# Nanobody variants against a Eubacteriales aspartyl protease

Target, an aspartyl protease from Eubacteriales: MEKLIYKNGLLYTNVFLSHDGKEVIVEDVIIDTGAFHTIISPVFLEKLDTEVSLDDEIINAYGLGGGMCSSLRKRIDKIGIGGINIEDMRIDFGEIDPEDRVNGLIGLDFLKAAKIIIDIDENKIFLKD

Starting nanobody, numbered sequentially rather than by an antibody scheme: EVQLVESGGGVVQPGGSLRLSCAASGFTSILTIDYWYRQAAGIERELIAAITSRGATKYVDSVKGRFTISRDNSENTMYLQMNSLRAEDTGLYYCARWSLYRDSRGRTYGVASWGQGTLVTVSS

Predicted starting complex, target first:
């Protein structure tokens, strides 16, 4: 069971990333059931100091408001919220709406893989079991 | 804005060598990842080699040991040295760059650029 922070109309959490023996905590990540792909601000790709991979993919996508952006889709060794971890998940490193002051969003790819239950009333997530 | 221009393609016999260049115009970024792709007729574009601005490299198995990707940061140019060429290496070779920028408001974002391609033909 992990508590979320409700603020500004959004549910926030911290996300753990681990890749190639390097680790980072990404603060101010929102839970977004309206998105499929998990997206993290590309500044955290720099902080991971990651090596290039053959399965990296350049993604041209439309952001909020319809603008074109370009993300790097990369397989990360581990992504987690609290004690809930998913290994070998493909994460997009791309621009998120700059006005929302967020560092990322957790999409259905993580939420479904981790079998998350979201309690909106109590601002919590837990495993379905 | 970064523009990429490939050069160095041509016709070569099996076992021969070519050196491809990808010249970038524009300003430098926080982090740059440069790629070489190739596309044979009727096949999807294939990533074959990549290099970061810090010098880390990767290759697909089919070119490892024969191709070398490199950068000259002072000239903002990357290269693909292709040795021991085979007929199956024939195709259109593209460079691409994914660059990380930071604007004056502190916003960080990625931008992709693609070249138009240079043709490599390996035939006897």
């Amino acid at each position: 069971m992990e508590k979320l922070i409700y603020k500004n109309g959004l549910l926030y959490t911290n996300v753990f990333l681990s890749h190639d023996g390097k680790e980072v905590i990404v603060e101010d990540v929102i839970i977004d059931t309206g998105a499929f792909h998990t997206i993290i601000s590309p500044v955290f790709l720099e902080k991971l100091d990651t090596e290039v991979s053959l399965d990296d993919e350049i993604i041209n996508a439309y952001g909020l408001g319809g603008g074109m952006c370009s993300s790097l889709r990369k397989r990360i060794d581990k992504i987690g919220i609290g004690g809930i971890n998913i290994e070998d998940m493909r994460i997009d490193f791309g621009e998120i709406d700059p006005e929302d002051r967020v560092n990322g969003l957790i999409g259905l790819d993580f939420l479904k893989a981790a079998k998350i239950i979201i309690d909106i009333d109590e601002n919590k997530i837990f495993l379905k079991d | 804005e970064v523009q990429l221009v490939e050069s160095g393609g041509g016709v070569v016999q099996p076992g021969g060598s070519l050196r491809l260049s990808c010249a970038a115009s524009g300003f430098t970024s926080i982090l740059t990842i440069d790629y070489w792709y190739r596309q044979a007729a009727g096949i999807e574009r294939e990533l074959i080699a990549a290099i970061t601005s810090r010098g880390a490299t990767k290759y697909v198995d089919s070119v490892k040991g024969r191709f070398t990707i490199s950068r000259d940061n002072s000239e903002n140019t990357m290269y693909l040295q292709m040795n021991s060429l085979r007929a199956e290496d024939t195709g259109l070779y593209y460079c691409a760059r994914w660059s990380l920028y930071r604007d004056s408001r502190g916003r960080t974002y990625g931008v992709a650029s693609w070249g138009q391609g240079t043709l490599v033909t390996v035939s006897s």

All structures and binding effects described here were computed, not measured.

## CDR1

Round 1 introduced T32→F into the nanobody's CDR1 and was predicted to be tolerated, with essentially no change in binding. Threonine had made no consistent contact, and phenylalanine only grazed target V52. New contacts appeared in CDR3, from W98 to target S70, L100 to target E46 and R107 to target D100, but brought no net benefit. The starting design remained the reference, the best design so far, on which each round was built and against which it was judged.

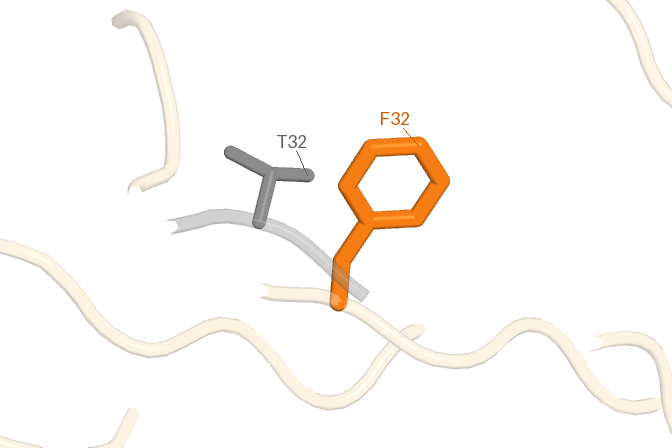
Close-up of T32→F, with the old side chain gray and the new one orange; target residues, blue in close-ups, are too distant to be drawn here. Dashes in these pictures mark polar contacts in a single prediction; a bond that most other predictions lack is treated as absent in the text.

In round 2, the nearby substitution I30→M was also predicted to be tolerated. Methionine rested against target E46, which isoleucine had only brushed, and binder L100 reached E46 too. The extra packing left the design about level with the reference, and it was not kept.

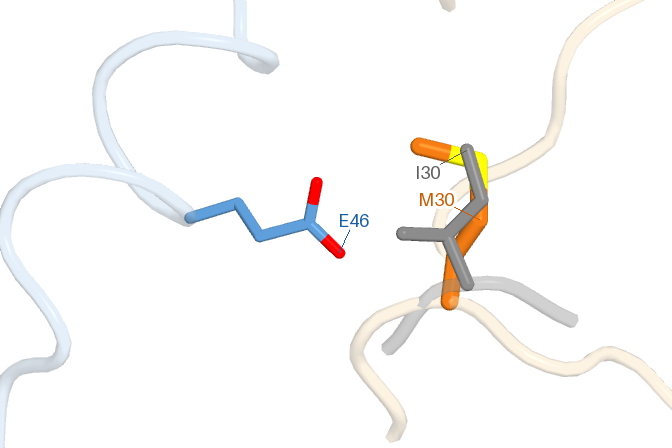
I30→M beside target E46.

## CDR3 and CDR2

Round 3 made G110→Y in CDR3, and the variant was predicted to bind far worse. Glycine had sat just within reach of target P42 and S70, whereas the tyrosine variant could not be placed reliably on the target. Glycine lets a loop approach closely and turn sharply, so a large ring may have crowded the site or strained the backbone. The reference kept G110.

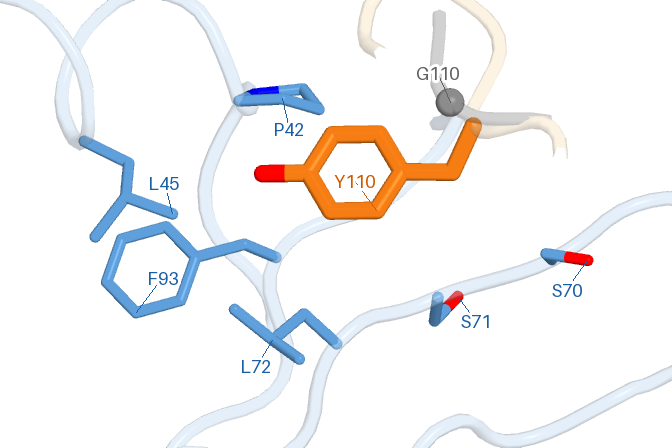
G110→Y with target P42, L45, S70, S71, L72 and F93.

Round 4 combined Y59→R/L100→F/G110→Y, the first in CDR2 and the others in CDR3, and was predicted to be severely damaging. In the reference, Y59 skimmed target L54, L100 lay against target P42, and G110 was close to target P42 and S70. No dependable complex emerged, and the set was dropped. G110→Y could have accounted for the loss by itself, so the round said little about its companions.

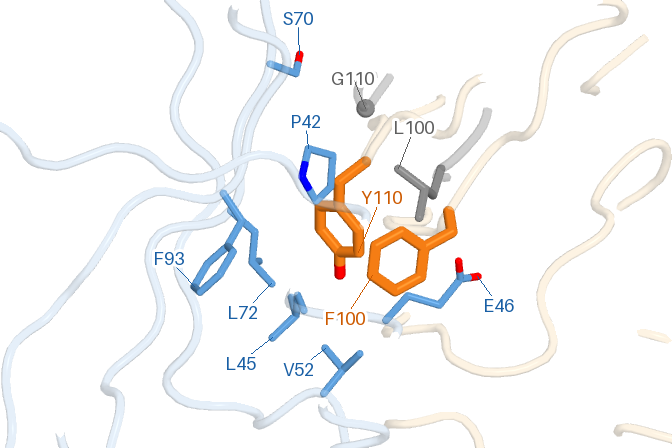
G110→Y and L100→F among target residues including P42, L45, S70 and F93.

With L100→W alone in CDR3, round 5 was predicted to bind more weakly. Leucine had met the nonpolar ring of target P42, but the tryptophan variant had no well-defined binding mode. Both side chains are hydrophobic, which suggested that the size or rigidity of the indole was the difficulty. Leucine stayed.

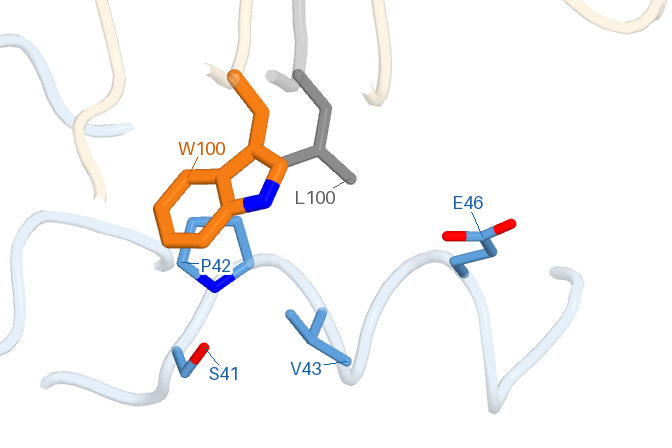
L100→W near target S41, P42, V43 and E46.

Round 6 placed S53→D in CDR2 and was predicted to be advantageous. Neither serine nor aspartate made a consistent contact with the target, so direct contacts at this position did not explain the gain. The D53 variant became the reference.

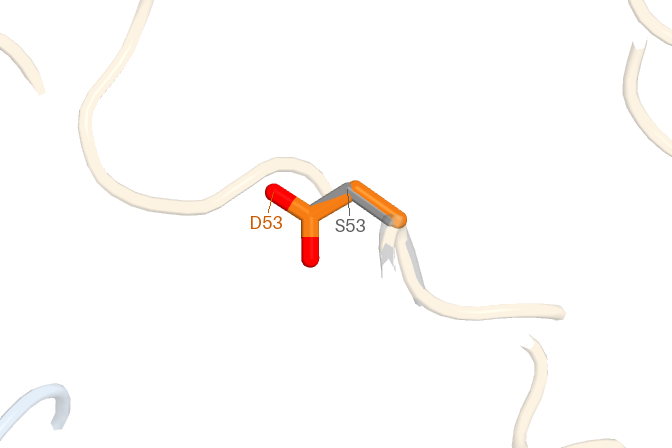
S53→D, with no target residue near enough to be drawn.

Round 7 repeated L100→W, now alongside D53, and this time binding was predicted to be much weaker. Once more a complex with leucine against target P42 gave way to an uncertain placement. A loss in both backgrounds supported the inference that tryptophan was too bulky here, and it was again discarded.

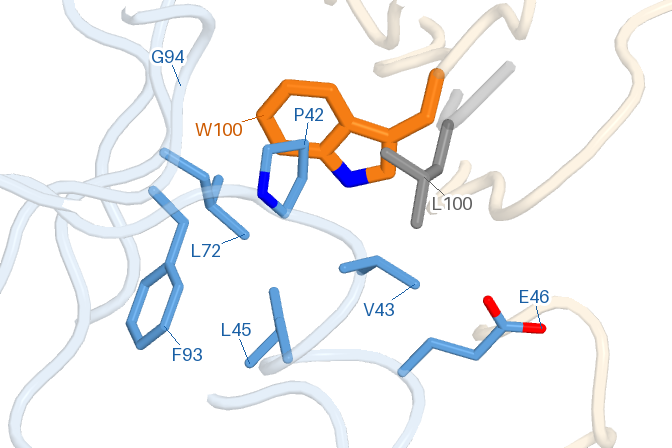
L100→W with target P42, V43, L45, E46, L72, F93 and G94.

In round 8, K58→Y/G110→A/V111→L, spanning CDR2 and CDR3, was predicted to bind worse. Y58 kept lysine's contact with target L54 but lost its packing against V52 and its salt bridge to E51. A110 leaned on target P42 in place of glycine's backbone hydrogen bond to target S70, while position 111 remained peripheral.

The nanobody also shifted. Its R54 engaged target E51 and its A56 reached target L54, while its L47, A50 and W98 parted from target L54, V52 and L45, respectively. The lost polar bonds may have mattered, but no single substitution could be blamed, and none was kept.

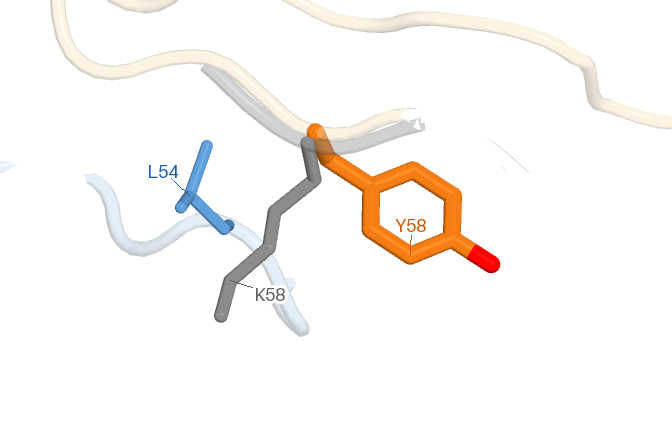
K58→Y beside target L54, with the old binder laid onto the new pose.

## Around target L54, I58 and L72

W98→M in CDR3, the substitution of round 9, was predicted to be highly damaging. Tryptophan had nestled among target L45, I58 and L72 and formed a hydrogen bond to the backbone of target S70. With methionine, no trustworthy placement was found. A slim, flexible chain offers neither the broad surface of an indole nor its NH donor, so W98 probably served as an anchor. It was retained.

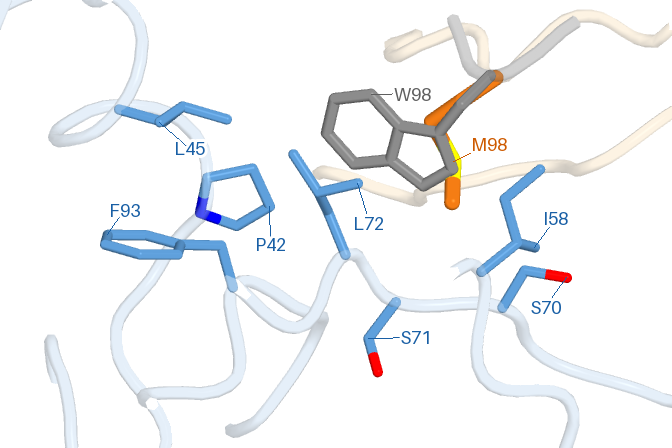
W98→M among target residues including L45, I58, S70 and L72.

Round 10 tested K58→F in CDR2, which was predicted to bind more weakly. Like tyrosine before it, phenylalanine held on to target L54 but gave up V52 and the salt bridge to E51. Framework residue L47 again lost target L54. Lysine offers both a hydrocarbon stem and a charged tip, and the aromatic rings apparently replaced only part of that role. The reference was unchanged.

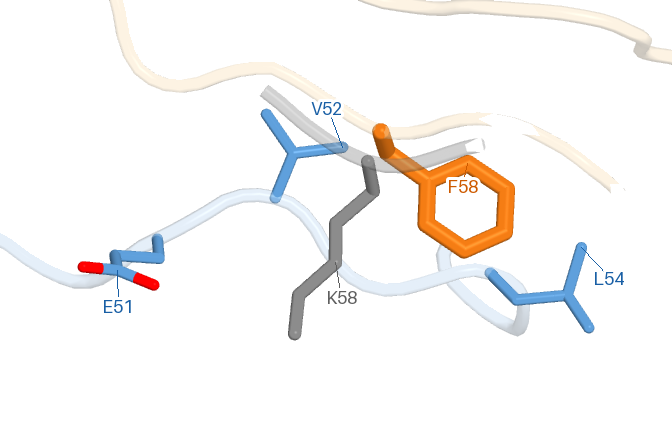
K58→F with target E51, V52 and L54.

Y35→E in CDR1 was predicted to be damaging in round 11. Glutamate still lay against target I58, but over in CDR3, R107 lost its packing with target E95, and Y109 with target C69 and E95. A carboxylate was probably a poorer neighbor for isoleucine than an aromatic ring, and Y35 stayed.

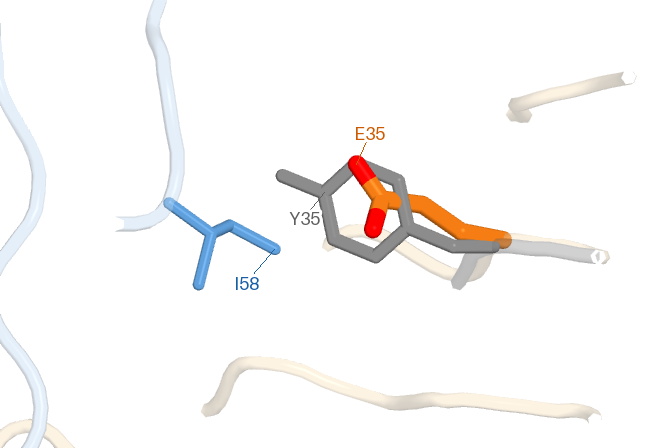
Y35→E next to target I58, with the old binder superposed on the new pose.

## The later part of CDR3, with CDR2

Round 12 made T108→N in CDR3 and was predicted to be tolerated, binding about as well as the reference. Threonine had touched both P42 and V43 of the target, and asparagine kept only V43. Binder W98 picked up P42, perhaps compensating. Another small polar residue seemed to fit, but it was not carried forward.

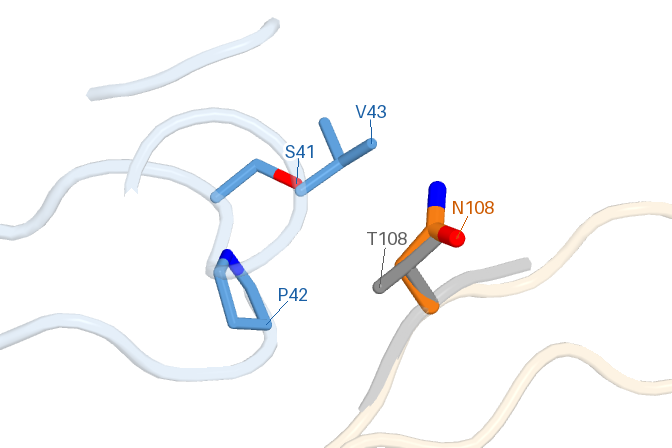
T108→N near target S41, P42 and V43.

The round 13 variant, T52→F/R107→H/Y109→V, was predicted to bind far worse. In CDR2, T52 had rested on target V52. In CDR3, R107 had lain along target E95 and P98, forming a salt bridge with E95, and Y109 had covered target C69 and E95. The new complex was too uncertain to interpret. Removing a positive charge beside a glutamate was one plausible cause, though the substitutions were not separated. All were dropped.

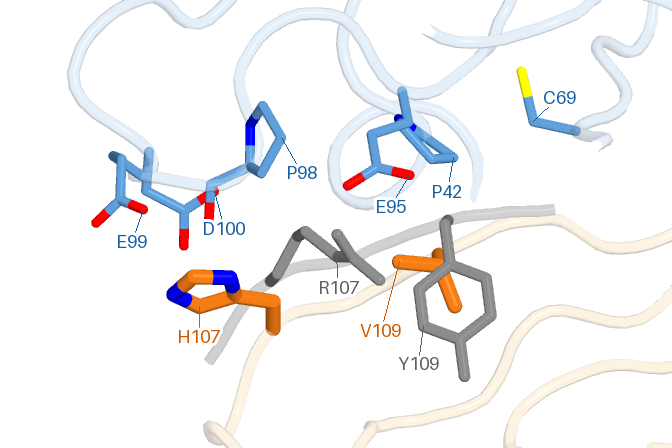
R107→H and Y109→V with target P42, C69, E95, P98, E99 and D100.

Round 14 made Y109→R alone in CDR3, and the variant was predicted to bind much more tightly. Tyrosine's packing against target C69 and E95 was replaced by salt bridges to target E95 and D100. A long, positively charged side chain probably complemented this acidic loop better than a neutral ring.

The nanobody moved as well. Its L31 met target V52, its T52 met target L54, and its Y35 formed a hydrogen bond to the backbone of target D56. Meanwhile binder L47 left target L54, and binder A50 and K58 left target V52. This design, carrying D53 and R109, became the reference.

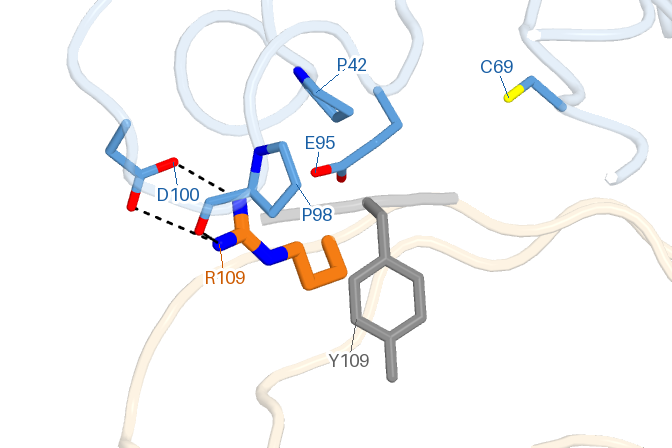
Y109→R with target P42, C69, E95, P98 and D100.

In round 15, R54→K/R102→K/V111→H was predicted to bind better. In CDR2, K54 only grazed target E51, with which arginine had formed a salt bridge. In CDR3, K102 preserved the salt bridge to target E46, and H111, like valine, made only glancing contact with target S70. Binder L100 gained packing against target L45, which may have helped, but the substituted residues' own contacts did not explain the result. All three passed together into the new reference.

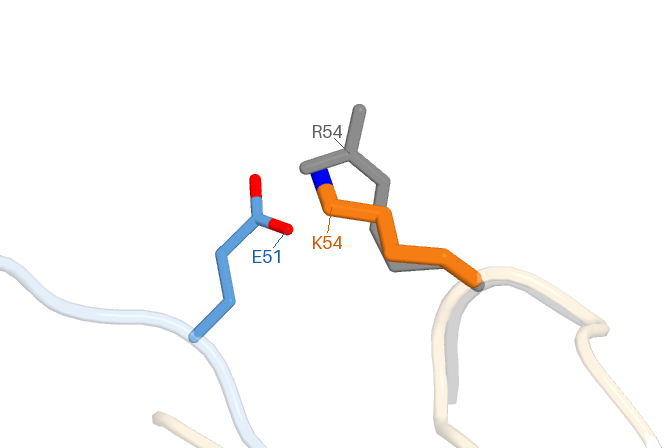
R54→K beside target E51.

Round 16 brought K54→N/A56→S/T108→W and was predicted to be strongly damaging. In CDR2, position 54 stayed at the fringe of target E51, and S56 loosened the contact that alanine had made with target L54. In CDR3, W108 kept target V43 but lost threonine's packing and hydrogen bond with target E46, and the salt bridge from binder K102 to E46 also disappeared. Disengagement from E46 was a likely contributor, although T108→W was not tested alone. The set was rejected.

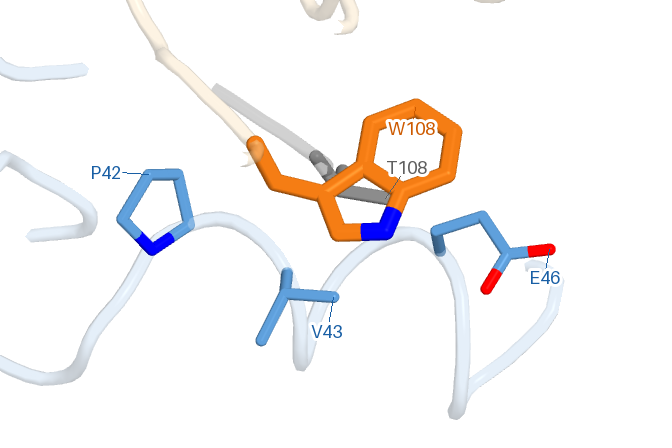
T108→W with target P42, V43 and E46.

For round 17, D53→W/L100→Y/A112→H across CDR2 and CDR3, the prediction was much weaker binding. W53 formed a hydrogen bond through its backbone to target E51. Y100 kept target P42, traded L45 and E46 for L72, and hydrogen-bonded to the target backbone at L72 and F93. H112 stayed against target I58 but lacked alanine's backbone hydrogen bond to target S70.

In the shifted complex, binder I30 reached target E51 and binder L31 reached target L45 and E46. However, binder Y35 lost target D56 and I58, and binder T52 lost target V52. The larger side chains may together have displaced the nanobody at a cost that the new bonds did not repay. None was kept.

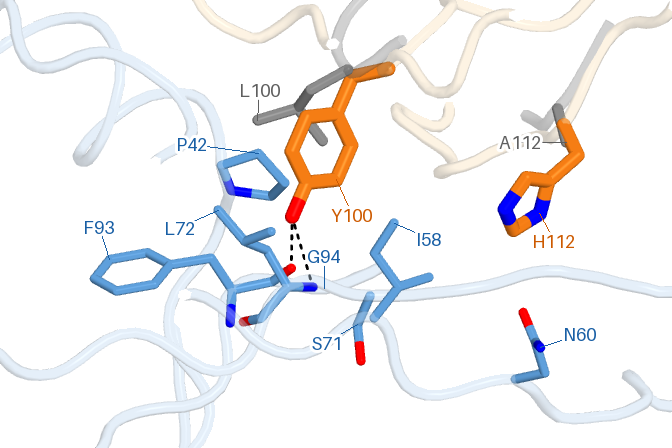
L100→Y and A112→H near target residues including P42, I58, L72 and F93, with the old binder laid onto the new pose.

Round 18 made R109→Q in CDR3, which was predicted to bind worse. Glutamine merely brushed target P42 and E95, and the salt bridges to E95 and D100 were gone. Binder G110 also lost its backbone hydrogen bond to target E95, and binder L100 lost target L45. Since glutamine is polar but neutral, the result supported a role for arginine's charge, and R109 stayed.

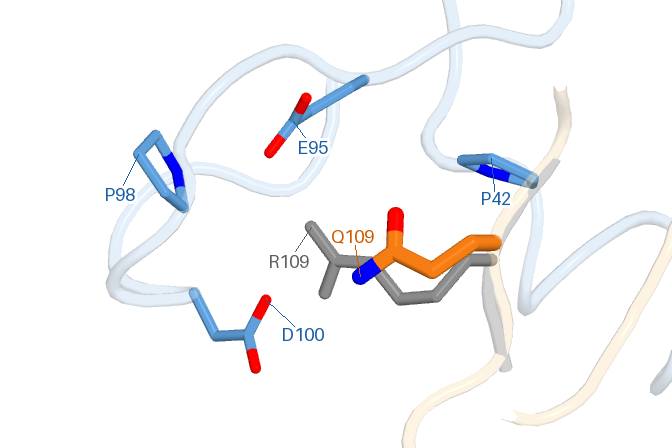
R109→Q with target P42, E95, P98 and D100.

## The whole interface

The best design was the reference from round 15. It carried S53→D/R54→K/R102→K/Y109→R/V111→H, had a confidently modelled interface, and was predicted to bind far better than the start.

Final sequence: EVQLVESGGGVVQPGGSLRLSCAASGFTSILTIDYWYRQAAGIERELIAAITDKGATKYVDSVKGRFTISRDNSENTMYLQMNSLRAEDTGLYYCARWSLYKDSRGRTRGHASWGQGTLVTVSS

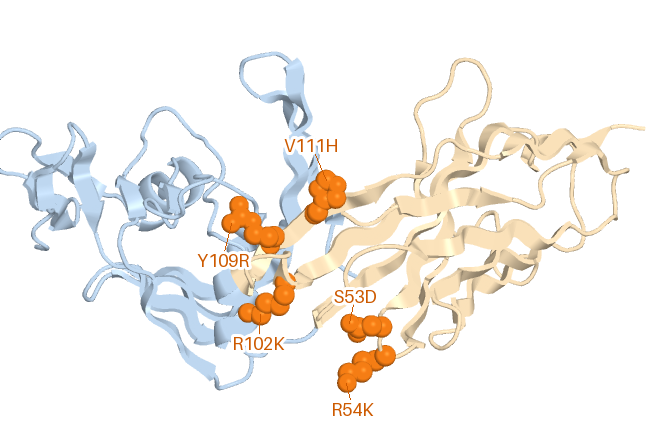
The final complex, with the target pale blue, the binder pale orange and the side chains that differ from the start shown as orange spheres.

The predictions favored a hydrophobic center in CDR3 flanked by positive charge. At the center were tryptophan at binder position 98, against target L45, I58 and L72, and leucine at 100, against target P42 and L45. Arginine at 109, facing target E95 and D100, gave the clearest single gain. Binder R107 and K102 added salt bridges to target D100 and E46, respectively, although neither was varied alone. The loop fared best with glycine at 110, a small polar residue at 108 and, on weaker evidence, alanine at 112.

Outside CDR3, the predictions favored tyrosine at binder position 35, against target D56 and I58, and lysine at 58, beside target L54. Binder L31, I33, T52 and A56 covered target V52 and L54 with small or aliphatic side chains, and aspartate was preferred to serine at 53 for no visible reason. The predictions argued against large rings at binder positions 100 and 110, methionine at 98, an aromatic residue at 58, glutamate at 35 and loss of the positive charge at 109.